Minibinder mutations against trehalose 6-phosphate phosphatase

A methionine in a surface loop marks this site on trehalose 6-phosphate phosphatase from Microbacteriaceae, which also takes in a phenylalanine and several charged residues on helices. Facing it is a 92-residue minibinder of two helices joined by a loop. Every structure and binding outcome here is computed, not measured.

Target sequence: MVSRLPRGTRGRDDGAPGVARAPGRPQVSALDPGLDTALARLAETEHLLVALDFDGTLAPFVDRPEDARALPEARLAVDRLLEVSHTTVAYVSGRAVDSLQLATDAQQGVLLVGSHGAEYRFDGVDAHPPLDAEDSERVTALARAFAGFPDEHPGAKIERKPAGFAVHTRGLDADAVFRAENDARRIIADVAPDATVRDGKNVLEFSVLSATKGDGIDHLRDYTGATAVLYAGDDVTDEDAFAVLGEGDLPLKSGEGPTMAPYRVSGPEEVARVLDRLATLRAATGR

Starting binder: SEREEIDRKFLAQKGEMEELLAPLKARVEAGLAEVAEQAAYFADKDVDELNGEQQEYLKEWNRSKDELRDQRALYGRYFRAYERVIADYLAS

In silico complex, binder last:
Amino acid sequence: MVSRLPRGTRGRDDGAPGVARAPGRPQVSALDPGLDTALARLAETEHLLVALDFDGTLAPFVDRPEDARALPEARLAVDRLLEVSHTTVAYVSGRAVDSLQLATDAQQGVLLVGSHGAEYRFDGVDAHPPLDAEDSERVTALARAFAGFPDEHPGAKIERKPAGFAVHTRGLDADAVFRAENDARRIIADVAPDATVRDGKNVLEFSVLSATKGDGIDHLRDYTGATAVLYAGDDVTDEDAFAVLGEGDLPLKSGEGPTMAPYRVSGPEEVARVLDRLATLRAATGR
Amino acid sequence: SEREEIDRKFLAQKGEMEELLAPLKARVEAGLAEVAEQAAYFADKDVDELNGEQQEYLKEWNRSKDELRDQRALYGRYFRAYERVIADYLAS
């Protein structure tokens, strides 16, 4: 006669103090039915582009940006998507493409959009958005205006970029840095007052080009021939990507806060589940 | 049905976009007005003679101005997207 041991008492009680959850509301482990229906529809498209922000979407936030890594389950889901025909994955970020590639340990075949849409690395080829004639003339005017800058600011270095310049002040004392940056800002205000300016560590960077993640999505769609796009992001700059999506696409907001995306998940763990579910659905279409 | 679902999704999307737009617009307008007022502090000053506290104030002012200009551009893109959502719904 086989005896069965009684089951041990579970330590958890039900009624934890605090906020009661409404019955029937999906928890972290379950996808919203509307989202699942949208994923199933998306999976039927001829050519699928899955475009993903990194920080706060695939990777939890960390104190030092260089330490950020995608969740293992998110990476596994991307690997599964890359195995399906007519399916392209891209990482879209504010990080420069070199930093993005390092942080993501990007898989072969993944397309990279960095610097908020100002840098591309597709199939090992680096590129940037083209300048129109007006922007090209403004870069030329800036180059002329900065020609005497090294003589006026000894030790400061000017880096020419396709759409602008960087003033490097490493090694200058505080007064020399202040004078160089103030003079550079006066030149920018005179020649290209609408230029985007970014103040970094020992560098003042400016560009006549104001690229967005939306521009990056448009470029990715043209490059891949994608017939539908999933975009997942968590930050205000991802709203630019949502803004260029249309009927048949799937904008997915990760985390809290107002968004124009009609679909939302709570964070990177749920993003990973969405990607894993999409990979399953996409594989089932016989691609 | 199908029309009821379309209406429901539109109202939800419209509401979410308005919640995004209103605080962004308010922050940009108030911030740019403050930046403009603060510019008067430097109107009669020689940049070469600013002390360390004044230099730090100018640096912070520039950073705030740069950020607010970026936010104003972002607001413009969101507002055009918002107008598109409304136009598409009215045409449906």

Each design is made from, and compared with, the incumbent: the best binder so far, initially the starting one.

Problem: If I introduce K9->F in the binder's first helix, does predicted binding go down?

Solution: Yes, it drops. K9 has no stable contact with the target, yet the mutant cannot be placed reliably. The contacts do not explain the loss.

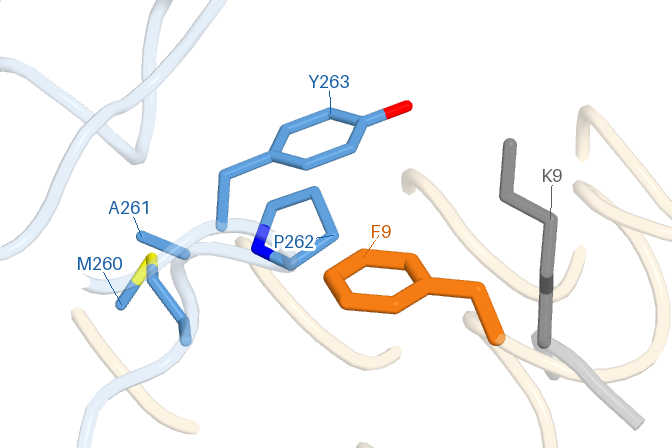
K9->F near target M260, A261, P262 and Y263, with the old side chain gray, the new one orange and target residues blue. The close-ups each come from a single predicted structure, whose polar contacts are dashed; some don't hold up in repeat predictions, and the text doesn't count them.

Problem: Does Q13->N, in the first helix, improve predicted binding, or is it a liability?

Solution: It's a liability. Q13 only grazes target M260, and with asparagine the binding mode becomes uncertain. The shorter side chain may hold its amide too far from that loop.

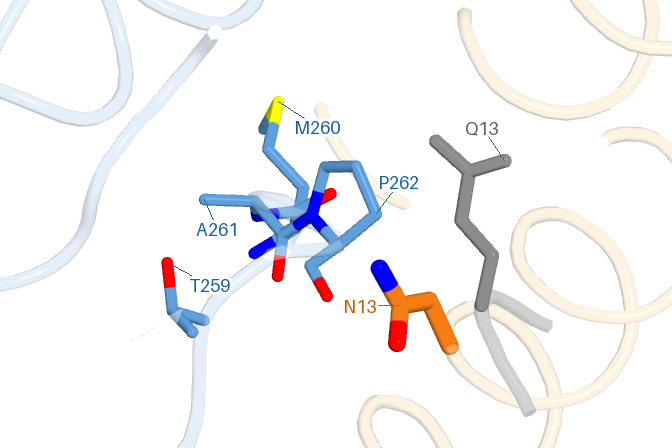
Q13->N beside target T259, M260, A261 and P262.

Problem: Classify predicted binding after N62->E, in the second helix, as increased, decreased or unchanged.

Solution: Greatly decreased. N62 rests against target R185, and the glutamate design yields no convincing complex. An acid looks like a natural partner for arginine, but this spot may need a shorter or neutral side chain.

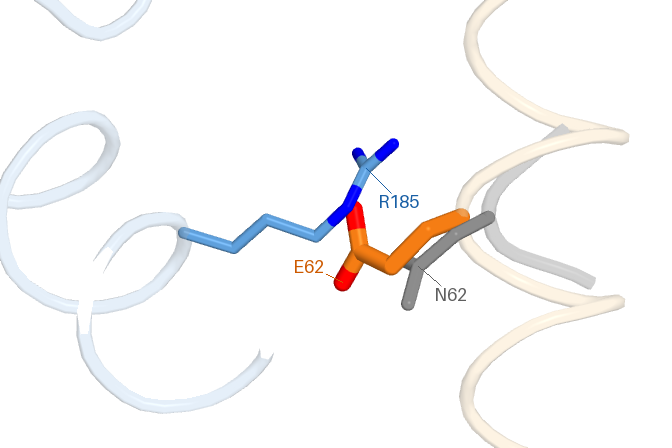
N62->E beside target R185.

Problem: Is the second-helix variant D66->Q predicted to be a poorer binder than the incumbent?

Solution: Yes, much poorer. D66 forms a salt bridge with target R185 and touches target V197, while the mutant finds no settled position. Losing the charge that pairs with arginine is a likely cause.

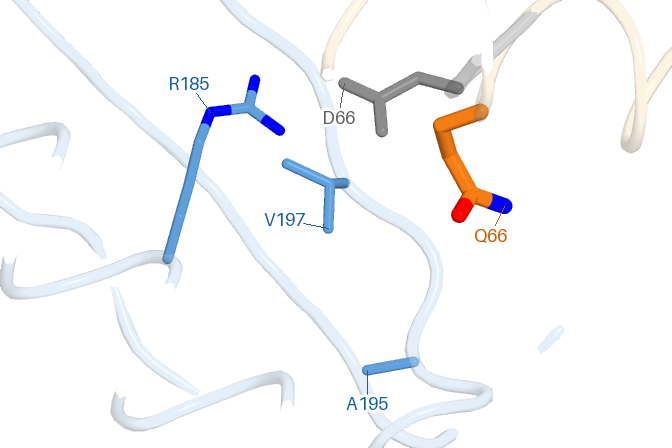
D66->Q with target R185, A195 and V197.

Problem: I introduce Q55->E in the second helix. What happens to predicted binding?

Solution: It decreases. Q55 lies against target F178, and the glutamate design docks without confidence. A negative charge may sit badly beside that aromatic ring and the target's nearby D175.

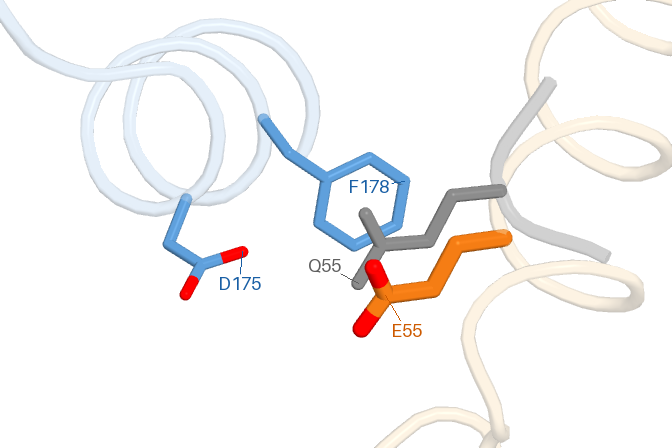
Q55->E with target D175 and F178.

Problem: Say whether E16->R, in the first helix, hurts or helps predicted binding.

Solution: It helps, and this design becomes the incumbent. E16 hydrogen-bonds to the backbone of target T259 and pairs with target R264. R16 instead bonds to the backbone of target M260 and lies against M260 and P262, while binder L20 replaces E19 against target P258. Arginine's long stem and hydrogen-bond donors appear to repay the lost salt bridge.

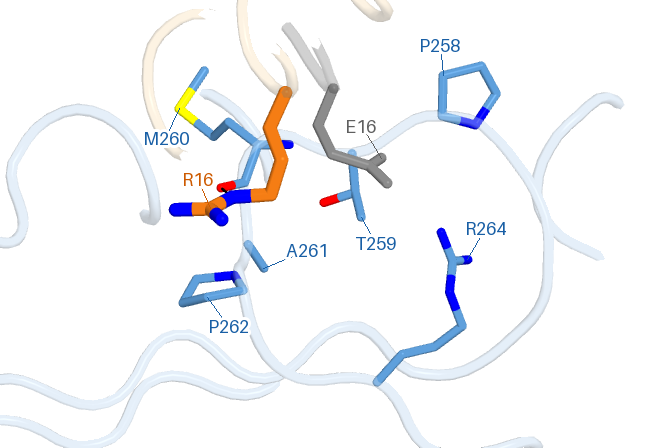
E16->R with target P258, T259, M260, P262 and R264.

Problem: If I introduce D66->S in the second helix, does modelled binding go down?

Solution: Yes, it drops sharply. With serine replacing the aspartate that pairs with target R185, no dependable complex emerges. Serine and glutamine differ in size but both lack the charge, which suggests that the salt bridge matters.

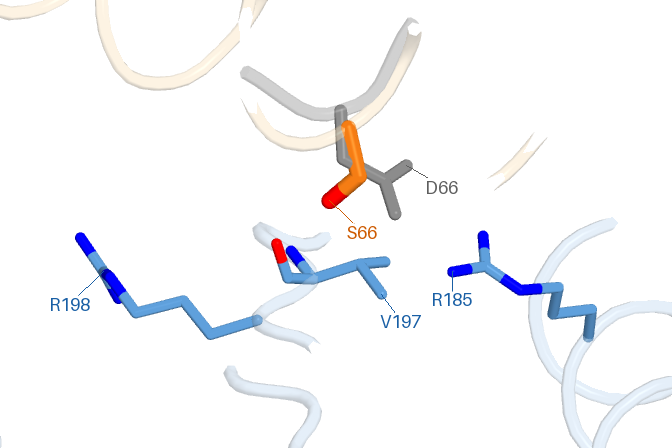
D66->S with target R185, V197 and R198.

Problem: Does Y78->T, in the second helix, improve predicted binding, or is it a liability?

Solution: It's a serious liability. Y78 hydrogen-bonds to the target backbone at V236, E239 and D240, and presses against E239, D240 and M260. The threonine design has no clear docking position, perhaps because this small, polar side chain offers too little nonpolar surface.

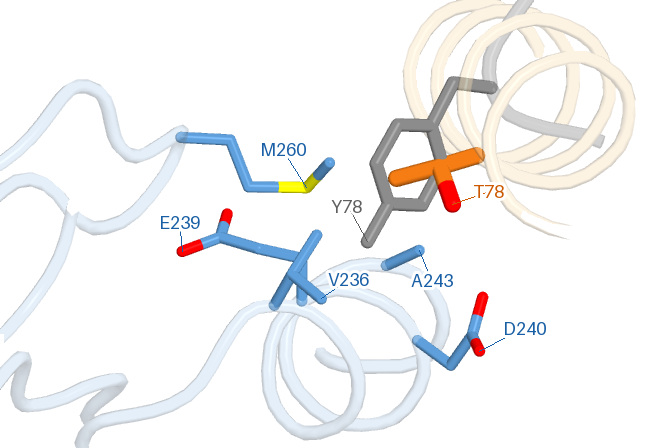
Y78->T with target V236, E239, D240, A243 and M260.

Problem: Classify predicted binding after Y78->I, at the same position, as increased, decreased or unchanged.

Solution: Greatly increased, so I78 joins R16 in the incumbent. Isoleucine gives up tyrosine's hydrogen bonds but stays against target E239 and M260. The binder shifts, and its Q13 gains a hydrogen bond to the M260 backbone. Isoleucine branches like threonine but is larger and wholly nonpolar, so a compact hydrophobic fit seems to count for more here than a hydroxyl.

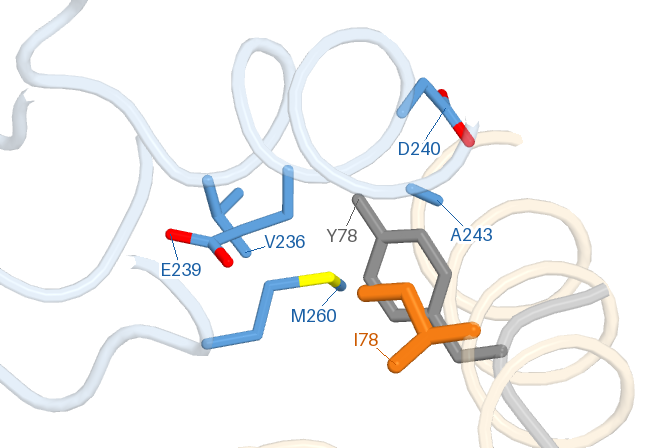
Y78->I with target V236, E239, D240, A243 and M260.

Problem: Is the design with L68->F and A81->I, both in the second helix, expected to bind more poorly than the incumbent?

Solution: Yes, far more poorly. Position 68 makes no lasting target contact either way, while I81 rests on target A243, which A81 only brushes. The binder moves, losing Q13's bond to target M260, R63's salt bridge to target D199 and I78's contact with target E239. Added bulk may displace the helix, but neither mutation can be blamed separately.

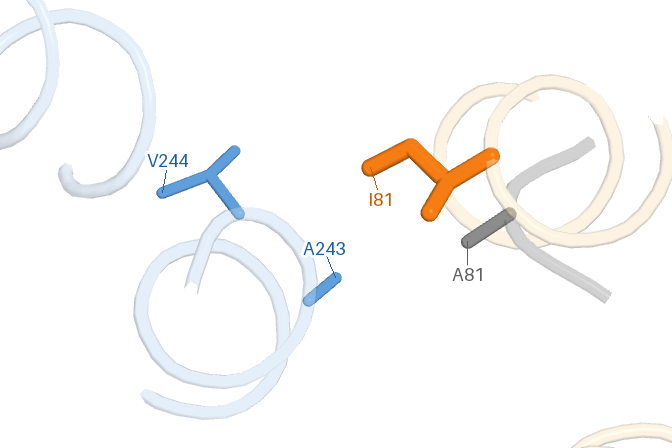
A81->I with target A243 and V244.

Problem: I introduce L58->Y in the second helix. What happens to predicted binding?

Solution: It decreases steeply. Tyrosine keeps leucine's contact with target F178 and adds a hydrogen bond to target N182, while binder D48 picks up target N182 and R186. However, the binder repositions, and both Q13 and R16 lose their hold on target M260. The gains at one end apparently cost more at the other.

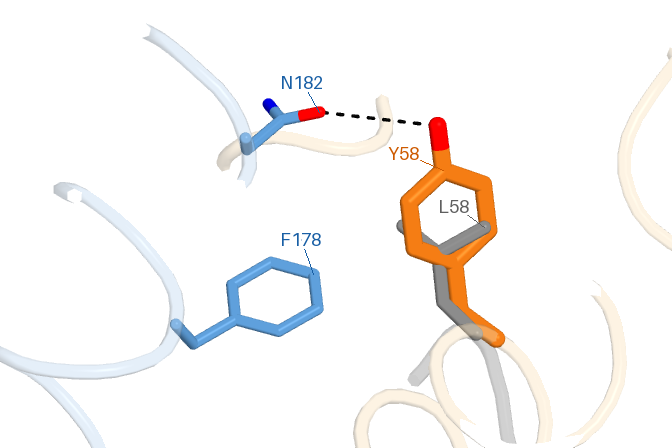
L58->Y with target F178 and N182.

Problem: Say whether M17->S in the first helix, together with D70->L in the second, hurts or helps predicted binding.

Solution: The pair hurts badly, leaving the binder's placement unresolved. In the incumbent, M17 meets target M260 and D70 forms a salt bridge with target R198. Removing the hydrophobic contact, the charge pair or both could be responsible.

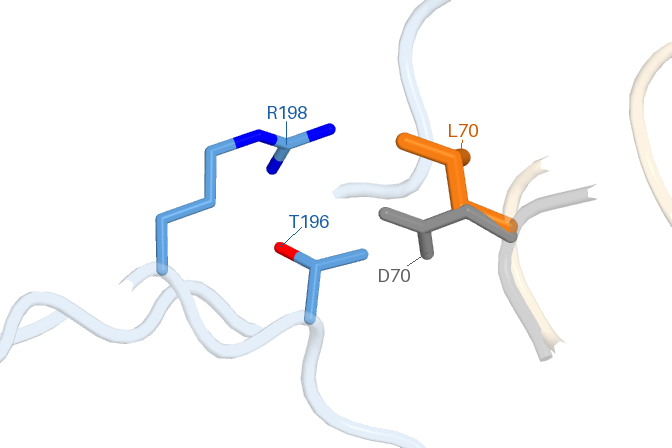
D70->L with target T196 and R198.

Problem: If I introduce L32->E in the first helix, does computed binding go down?

Solution: Yes, it falls a long way. Neither side chain engages the target consistently, yet the binder shifts: Q13 loses its bond to target M260, and R63 and D70 lose their salt bridges to target D199 and R198. The effect seems indirect, possibly because a charge disturbs how the binder's helices fit together.

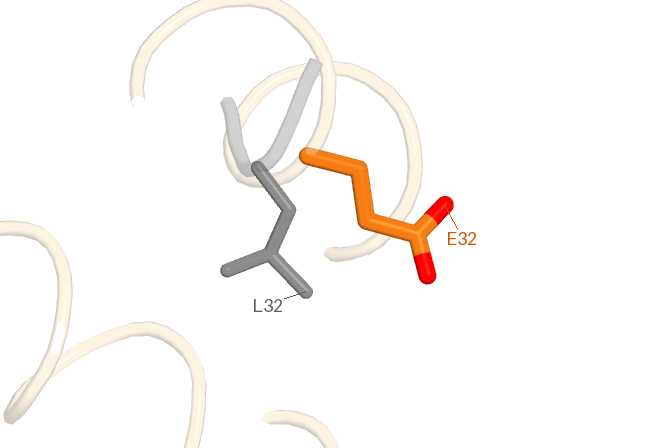
L32->E, with no target residue close enough to draw.

Problem: Does combining P23->Y in the first helix with L58->Y in the second improve predicted binding, or is it a liability?

Solution: It improves predicted binding, and both mutations enter the incumbent. Y23 sits against target P258, which P23 scarcely reaches, and Y58 stays on target F178 without bonding to N182. Binder E19, L24 and L50 gain contacts with target P258, V236 and F178, respectively. Since L58->Y alone does far worse, P23->Y appears to make the difference in this pairing, perhaps by adding a ring and relieving a proline's strain on the helix. Its effect alone is untested.

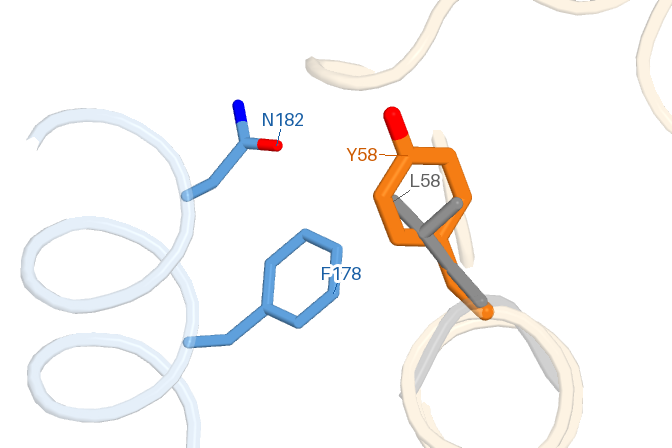
L58->Y in the double mutant, with target F178 and N182.

Problem: Is the second-helix variant Y82->L predicted to be a poorer binder than the incumbent?

Solution: Yes, by a wide margin. Y82 has no regular target partner, whereas L82 reaches target M260, as does binder F10. The binder shifts, bringing R16 onto target P258 and M17 onto target E239. But Q13 and R16 lose their bonds to the M260 backbone, and K9 loses a salt bridge with target E247. The extra packing seems a poor trade for those polar links.

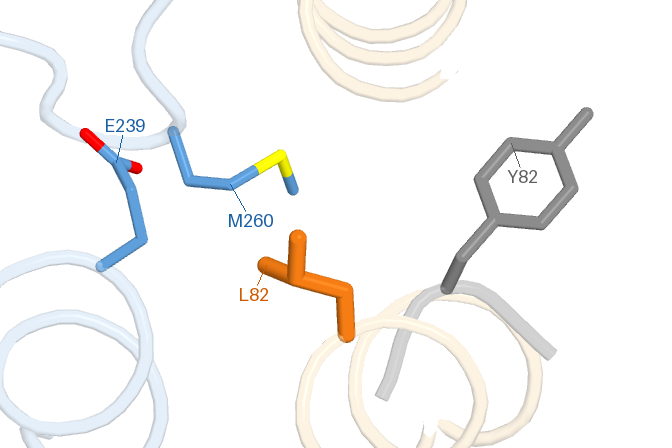
Y82->L with target E239 and M260.

The best design overall carries E16->R, P23->Y, L58->Y and Y78->I. It is predicted to bind far better than the start, with a confidently modelled interface.

Final binder: SEREEIDRKFLAQKGRMEELLAYLKARVEAGLAEVAEQAAYFADKDVDELNGEQQEYYKEWNRSKDELRDQRALYGRIFRAYERVIADYLAS

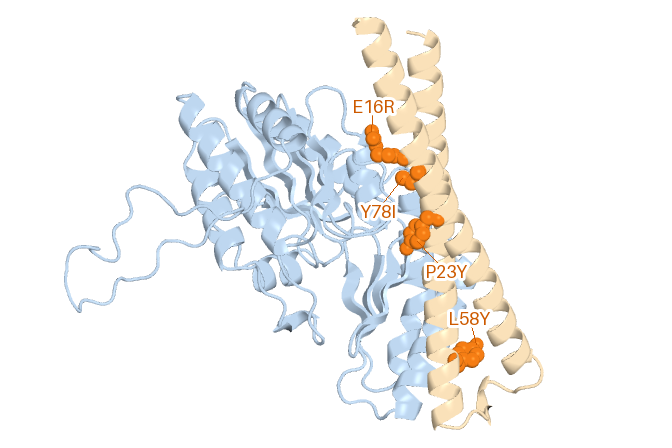
The final complex, with the target pale blue, the binder pale orange and side chains that differ from the start as orange spheres.

The predictions favor a binder that holds the target's M260 loop with both packing and backbone hydrogen bonds. Long donors at binder Q13 and R16 supply the bonds, hydrophobic M17, L20 and I78 gather around the methionine, and Y23 covers target P258. Elsewhere they favor an acid at binder 66 and asparagine at 62 facing target R185, with neutral Q55 against target F178. Tyrosine at binder 58 is favored only alongside Y23.

The predictions argue against neutralizing binder D66, shortening Q13, placing threonine at 78 or phenylalanine at 9, and putting glutamate at 32, 55 or 62. They also disfavor new contacts that come at the expense of hydrogen bonds to the target's M260 backbone.